# Fitting a minibinder to an H/ACA ribonucleoprotein subunit

A cysteine sits in the middle of this binding site, with nonpolar side chains on either side and glutamates nearby. The target is H/ACA ribonucleoprotein complex subunit 2-like protein isoform X1 from Copidosoma floridanum, possibly a single domain of it.

Target sequence: MVEETKVKMELDHDTQDNLDRSIVKETSHEEKLLIANAIAQPMAPKKLAKKIYKCVKRASKNKGCLRNGLKDVQKHIRKGETGIVVFAGDVNPIEIMCHLPVVCENKNIPYCYTPSRQDIGAALGVKRGSLMVLIKKHSDYKDLYEEIKSAMEVLSSPL

Starting 82-residue minibinder: SEEREKEVYLRVFKKRIKSLRRVKKIIKDPKKFDEFSDEILKGFHKYVKSELILDELEELSKKVDSFSSYIVKKFIKIIKSQ

Predicted structure:
């Protein structure tokens, strides 16, 4: 009885929970991010992500050049709008976005993920973050747009 | 066209297998991994006409490594259970 209780206490939530609380909080947060990023492929490298955020910011200042949000982007793609698409790579639960690359691929729209919904949102000037944006081509940022588009196409290449 | 849709569905599904392989390295508990992968596959089936590629999925399950085959068979089961 005592030895069984002692073994159970060594494996019990209380002892394991104290050690796991300090480690698991950090590991669980990092683990959730790693899981989301593992699903969010292709992921833009750091340099490309920075260019994407610059392009989002410029597109947001030009009316009609940026679509934001899961419903709005899908609606406009369905209507025939094209461009490049950026997904947030830290969405929880990520399964709500797992089919969205199909939408882009059906219409030959280049796409990739960036690490943080908050960084996409910051580029737009919104506090909540953003899960998905469509960036339409415009003369104000044409060179940047084409650079990003070419990079996205390389990321999606099957090689 | 239907042929294009099938091609796209298969290509995206194969990317999900690759992604789930990465997740397997993160979620060590087999039970938790199965719960997570089931949710991913159910989410994919919810928004994609996956039944269109059942024949291709059956063939794929015979041609791939054991992990990929396991994921493909899970997906087939989900599609057939509606």
């Amino acid at each position: 009885m005592v030895e069984e209780t002692k073994v159970k206490m060594e494996l019990d939530h209380d002892t394991q929970d104290n050690l796991d609380r300090s480690i698991v909080k950090e590991t669980s947060h990092e683990e959730k991010l790693l899981i989301a990023n593992a699903i969010a492929q292709p992921m833009a490298p750091k340099k490309l992500a920075k260019k994407i955020y610059k392009c989002v910011k410029r597109a947001s200042k030009n009316k009609g050049c940026l679509r934001n949000g899961l419903k709005d982007v899908q609606k406009h793609i369905r209507k025939g709008e094209t461009g490049i698409v950026v997904f947030a790579g830290d969405v929880n639960p990520i399964e709500i976005m797992c089919h969205l690359p199909v939408v882009c691929e059906n219409k030959n729209i280049p796409y990739c993920y960036t690490p943080s919904r908050q960084d996409i949102g910051a580029a737009l000037g919104v506090k909540r973050g953003s899960l998905m944006v469509l960036i339409k081509k415009h003369s104000d940022y044409k060179d940047l747009y084409e650079e990003i588009k070419s990079a996205m196409e390389v990321l999606s290449s099957p090689l | 066209s239907e042929e294009r849709e099938k091609e796209v569905y298969l290509r995206v599904f194969k990317k999900r297998i690759k992604s789930l392989r990465r997740v397997k390295k993160i979620i060590k508990d087999p039970k938790k991994f199965d719960e997570f992968s089931d949710e991913i596959l159910k989410g994919f089936h919810k928004y994609v006409k996956s039944e269109l590629i059942l024949d291709e999925l059956e063939e794929l399950s015979k041609k791939v490594d054991s992990f990929s085959s396991y994921i493909v068979k899970k997906f087939i089961k989900i599609i057939k259970s509606q």

All structures and binding outcomes here are computed, not measured.

The binder's first helix runs from target Glu105 and Val102, past Cys98, to Ile39 and Ile35. Its second helix lies alongside, also reaching target Glu95 and His99. Each trial makes substitutions in the binder and is compared with the baseline, the best design up to that point.

## Around target Val102 and Cys98

Trial 1. Is V8N good or bad for predicted binding?

Result: Bad. Binder Val8, in the first helix, rests against target Val102 and Glu105. Asparagine hydrogen-bonds to Asn106 and the Glu105 backbone but leaves Val102, while binder Arg4 loses its own bond to that backbone. The new polar contacts seem a poor trade for nonpolar packing, and Val8 stays.

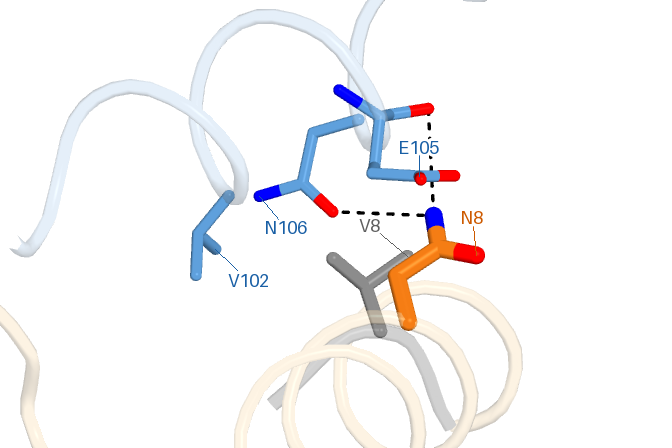
V8N beside target Val102, Glu105 and Asn106, with the old side chain gray, the new one orange and target residues blue. Here and below, any dashes link polar atoms that lie close in one sampled model; some don't hold up in repeat predictions, and the text doesn't count them.

Trial 2. Do R16K and V48F sacrifice predicted binding strength?

Result: No, strength is about the same. Like arginine, binder Lys16 lies against target Cys98, though without the backbone hydrogen bond. Binder Val48, in a loop, only grazes target His99 and Val102, and phenylalanine finds no lasting contact. Neither substitution is kept.

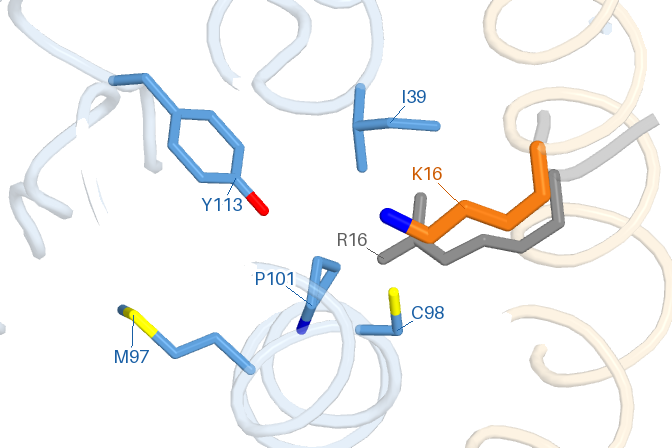
R16K near target Ile39, Cys98 and Pro101.

Trial 3. Does R16F weaken or strengthen the modelled grip?

Result: It strengthens it. Binder Phe16 still packs against target Cys98, although the hydrogen bond there disappears, as does one from binder Arg22 to the backbone of target Ala38. An aromatic ring plausibly suits this largely nonpolar surface better than a flexible, charged chain. R16F enters the baseline.

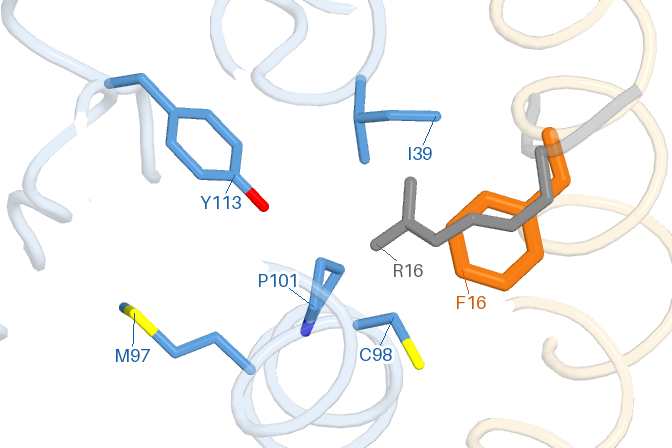
R16F near target Ile39, Cys98 and Pro101.

Trial 4. How is predicted binding affected by F16I and F44L?

Result: Hardly at all. Binder Ile16 only brushes target Cys98, and in the second helix Leu44 trades phenylalanine's contacts with Cys98 and Val102 for His99. Binder Val48 now reaches Val102 and Arg22 regains its hydrogen bond, which may offset the losses. The baseline keeps both phenylalanines.

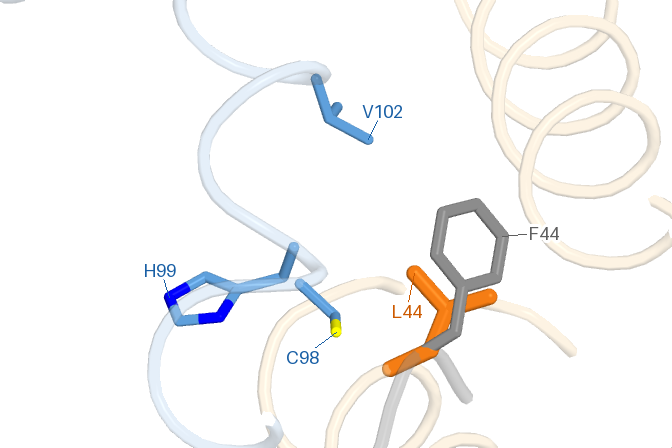
F44L beside target Cys98, His99 and Val102.

## Along the two binder helices

Trial 5. What happens to predicted binding in the variant with I26L and I40N?

Result: It likely goes down. Binder Leu26 retains isoleucine's contacts with target Leu34 and Ile35. In the second helix, Ile40 packs against target Glu95, whereas asparagine merely skims Ile94 and Cys98. The binder shifts, touching target Leu159 while its Phe44 leaves Val102. A polar residue at 40 is the likelier cause, but the two effects are not separated. Both are discarded.

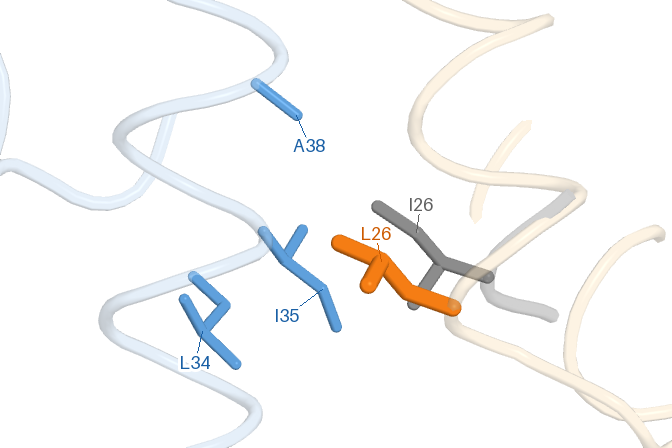
I26L beside target Leu34, Ile35 and Ala38.

Trial 6. Rate L20E for predicted binding: helps, hurts or neutral?

Result: Hurts. Binder Leu20 lightly touches target Ile39, and glutamate makes no stable contact. So small a loss explains little, though a charge may be unwelcome beside this hydrophobic patch. Leu20 stays.

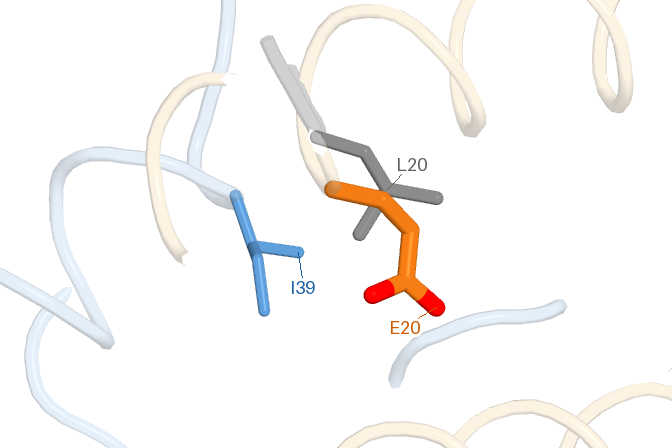
L20E next to target Ile39.

Trial 7. Is R4Q good or bad for predicted binding?

Result: Neither. Near the start of the first helix, binder Arg4 hydrogen-bonds to target Asn108 and the Glu105 backbone. Glutamine loses both bonds, while binder Arg22 recovers its bond to target Ala38. Bonds at this edge may be worth little because water can replace them. The baseline is unchanged.

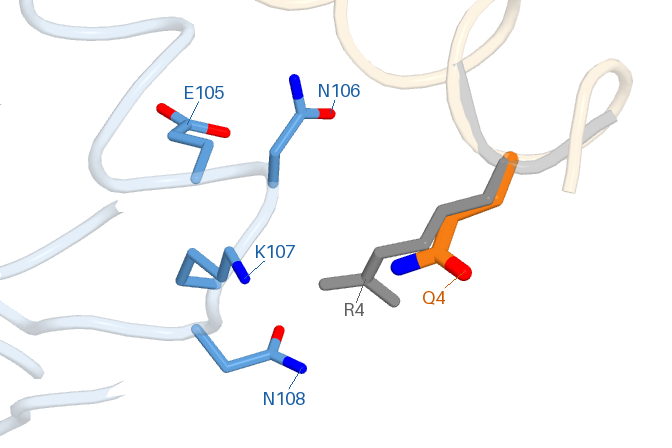
R4Q near target Glu105, Asn106 and Asn108.

Trial 8. Do E39Q and F44D sacrifice predicted binding strength?

Result: Yes, a great deal. Glutamine removes the like-charge pairing of binder Glu39 with target Glu95 but forms no lasting contact. Binder Asp44 abandons phenylalanine's place on target Cys98 and Val102 and just grazes Ile94. The binder moves, and its Phe16, Ile40 and Tyr47 lose contacts too. A charge on this nonpolar surface is the likely problem, and could mask any benefit of E39Q. Neither is kept.

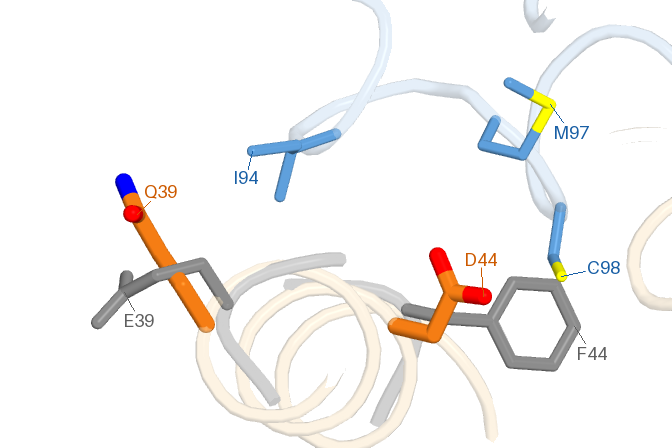
F44D and E39Q near target Ile94, Met97 and Cys98, with the old binder laid onto the new pose.

Trial 9. Do R4H and S19P weaken or strengthen the modelled grip?

Result: They strengthen it. Binder His4 gives up arginine's hydrogen bonds and only brushes target Glu105 and Asn106. Binder Pro19 loses serine's bond to the target Ala38 backbone but stays against Ile39. Binder Ile40 now reaches target Cys98, and Val48 reaches Val102. Proline often bends a helix and may reseat this one, though neither substitution can be credited alone. Both join the baseline.

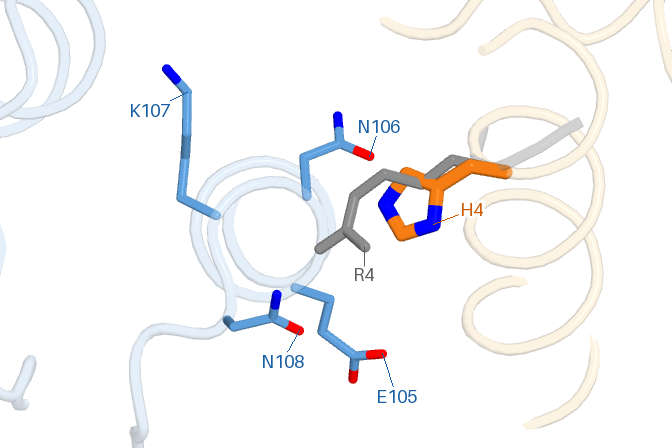
R4H near target Glu105, Asn106 and Asn108.

## Target Ile35, Ile39 and the neighboring surface

Trial 10. How is predicted binding affected by V23R and I40E?

Result: Very negatively. In the baseline, binder Val23 covers target Ile35 and Ile39, and binder Ile40 lies against Glu95 and Cys98. The variant has no reliable placement on the target, so its contacts cannot be read. Both substitutions replace nonpolar packing residues with charged ones, and Glu40 might also repel target Glu95. The baseline stands.

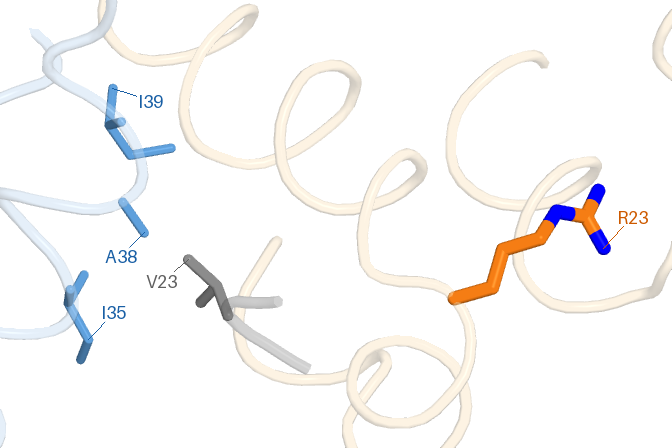
V23R near target Ile35, Ala38 and Ile39, with the variant overlaid on the baseline's pose.

Trial 11. What happens to predicted binding in the V23E variant?

Result: It likely stays put. Binder Glu23 touches target Ala38 in place of Ile35 and Ile39, and binder Ile26 and Ile27 lose their hold on the Leu34 and Ile35 patch. In apparent compensation, binder Phe16 and Ile40 gain target Ile39, and Phe44 gains Cys98. A charge can therefore be tolerated at 23, but Val23 is retained.

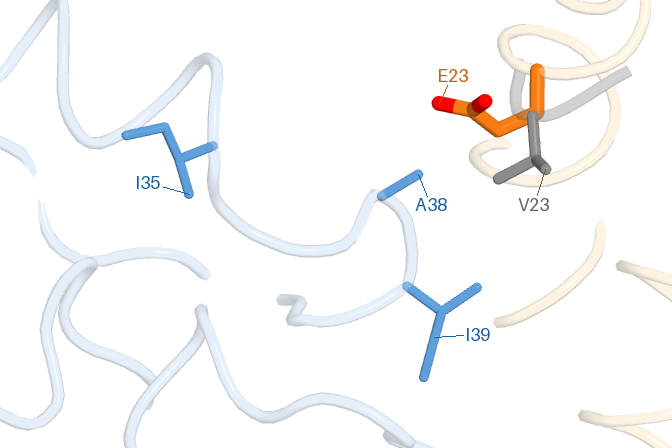
V23E beside target Ile35, Ala38 and Ile39.

Trial 12. Rate V23I for predicted binding: helps, hurts or neutral?

Result: Hurts. Binder Ile23 keeps valine's contacts with target Ile35 and Ile39 and adds Ala38, which binder Pro19 now touches as well. The contacts do not explain the decline, a reminder that more touching need not mean a better fit. Val23 remains.

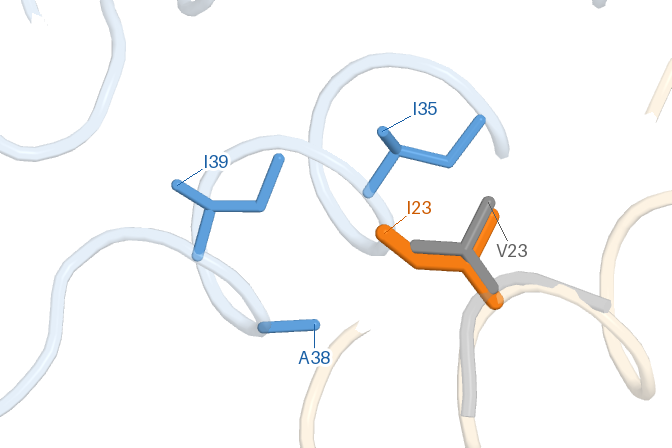
V23I beside target Ile35, Ala38 and Ile39.

Trial 13. Are Y9Q and I40K good or bad for predicted binding?

Result: Very bad, with no dependable binding position. The pair removes the ring of binder Tyr9 from target Val102, and binder Ile40 from Glu95 and Cys98. Lysine could in principle pair with Glu95, yet the variant fares poorly, like those carrying asparagine or glutamate at 40. This suggests a need for nonpolar bulk there, although each variant has a second substitution. Both are dropped.

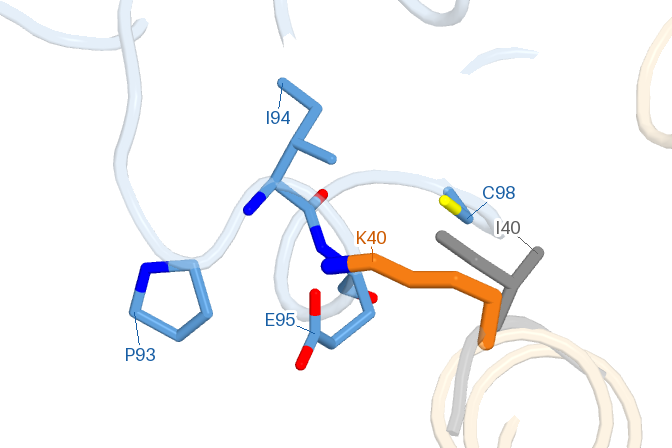
I40K near target Ile94, Glu95 and Cys98, with the variant overlaid on the baseline's pose.

## The outer surface and the first helix

Trial 14. Do R21K and K63N sacrifice predicted binding strength?

Result: No, strength improves. Neither binder position 21, in the first helix, nor 63, in a loop, holds a contact with the target before or after. Binder Leu20 and Ile40 do gain packing against target Ile39, so the effect may be indirect, but its cause is unclear. Both substitutions are carried forward.

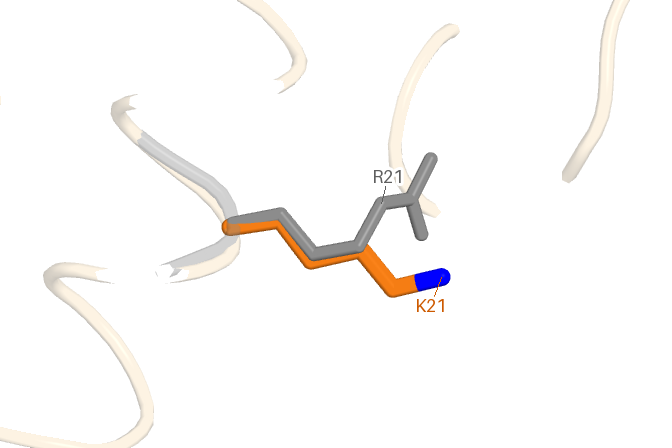
R21K, with the old binder laid onto the new pose and no target residue close enough to draw.

Trial 15. Do H4F and F16Y weaken or strengthen the modelled grip?

Result: They strengthen it. Binder His4, by now hydrogen-bonded to the backbone of target Asn106, becomes a phenylalanine that packs against that residue. Binder Tyr16 keeps the ring on target Cys98, adds Ile39 and hydrogen-bonds to the Cys98 backbone, while binder Pro19 loses a contact with target Gln41. Tyrosine seems to combine phenylalanine's packing with the bond arginine made, though H4F may share the credit. Both enter the baseline.

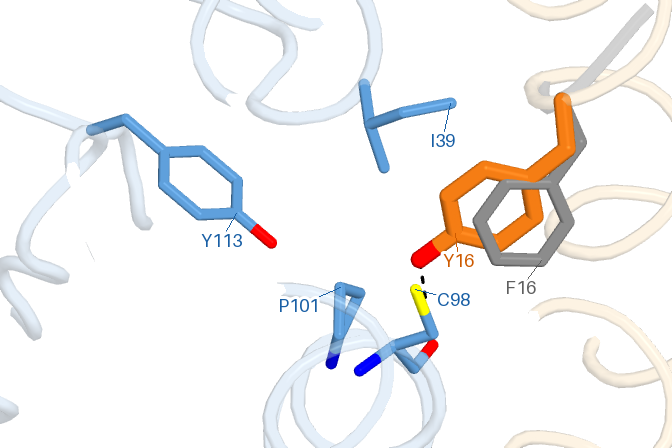
F16Y near target Ile39, Cys98 and Pro101.

Trial 16. How is predicted binding affected by I27R and V48A?

Result: Very negatively, and the binder cannot be placed with confidence. In the baseline, binder Ile27 rests on target Ile35 and binder Val48 on Val102. Adding a charge at one and shrinking the other plausibly loosens two separate hydrophobic contacts, in unknown proportion. Neither is kept.

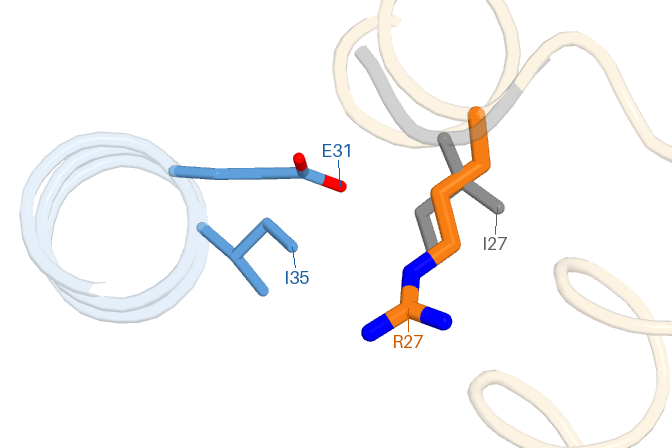
I27R near target Glu31 and Ile35, with the variant overlaid on the baseline's pose.

## The whole interface

The best design comes from trial 15 and differs from the start by R4F, R16Y, S19P, R21K and K63N. It is predicted to bind far better, with a confidently modelled interface.

Final sequence: SEEFEKEVYLRVFKKYIKPLKRVKKIIKDPKKFDEFSDEILKGFHKYVKSELILDELEELSKNVDSFSSYIVKKFIKIIKSQ

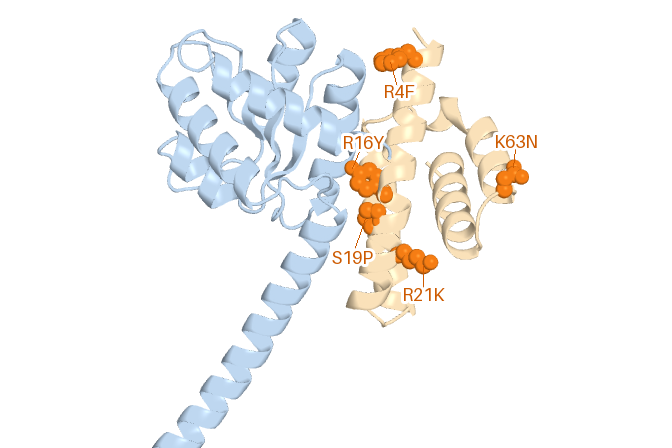
The final complex, with the target pale blue, the binder pale orange and side chains that differ from the start as orange spheres.

The predictions favor a continuous nonpolar face. At its center, target Cys98 suits an aromatic residue at binder position 16, with tyrosine in the best design, flanked by Ile40. Target Val102 is covered by binder Val8, Tyr9, Val12, Phe44 and Val48, and His99 by Tyr47. The target's Leu34, Ile35 and Ile39 patch takes binder Pro19, Leu20, Val23, Ile26, Ile27 and Phe36.

At the edge, binder Arg11 and Lys15 form salt bridges with target Glu105, though no trial tests them. Position 4 can do without arginine's hydrogen bonds, and ends as a ring against target Asn106.

The predictions argue against asparagine at binder position 8, glutamate at 20 and isoleucine at 23. With less certainty, because the substitutions come in pairs, they also disfavor polar or charged residues at 9, 27, 40 and 44, and a smaller side chain at 48. Overall, they favor well-fitted hydrophobic packing over extra hydrogen bonds gained at its expense.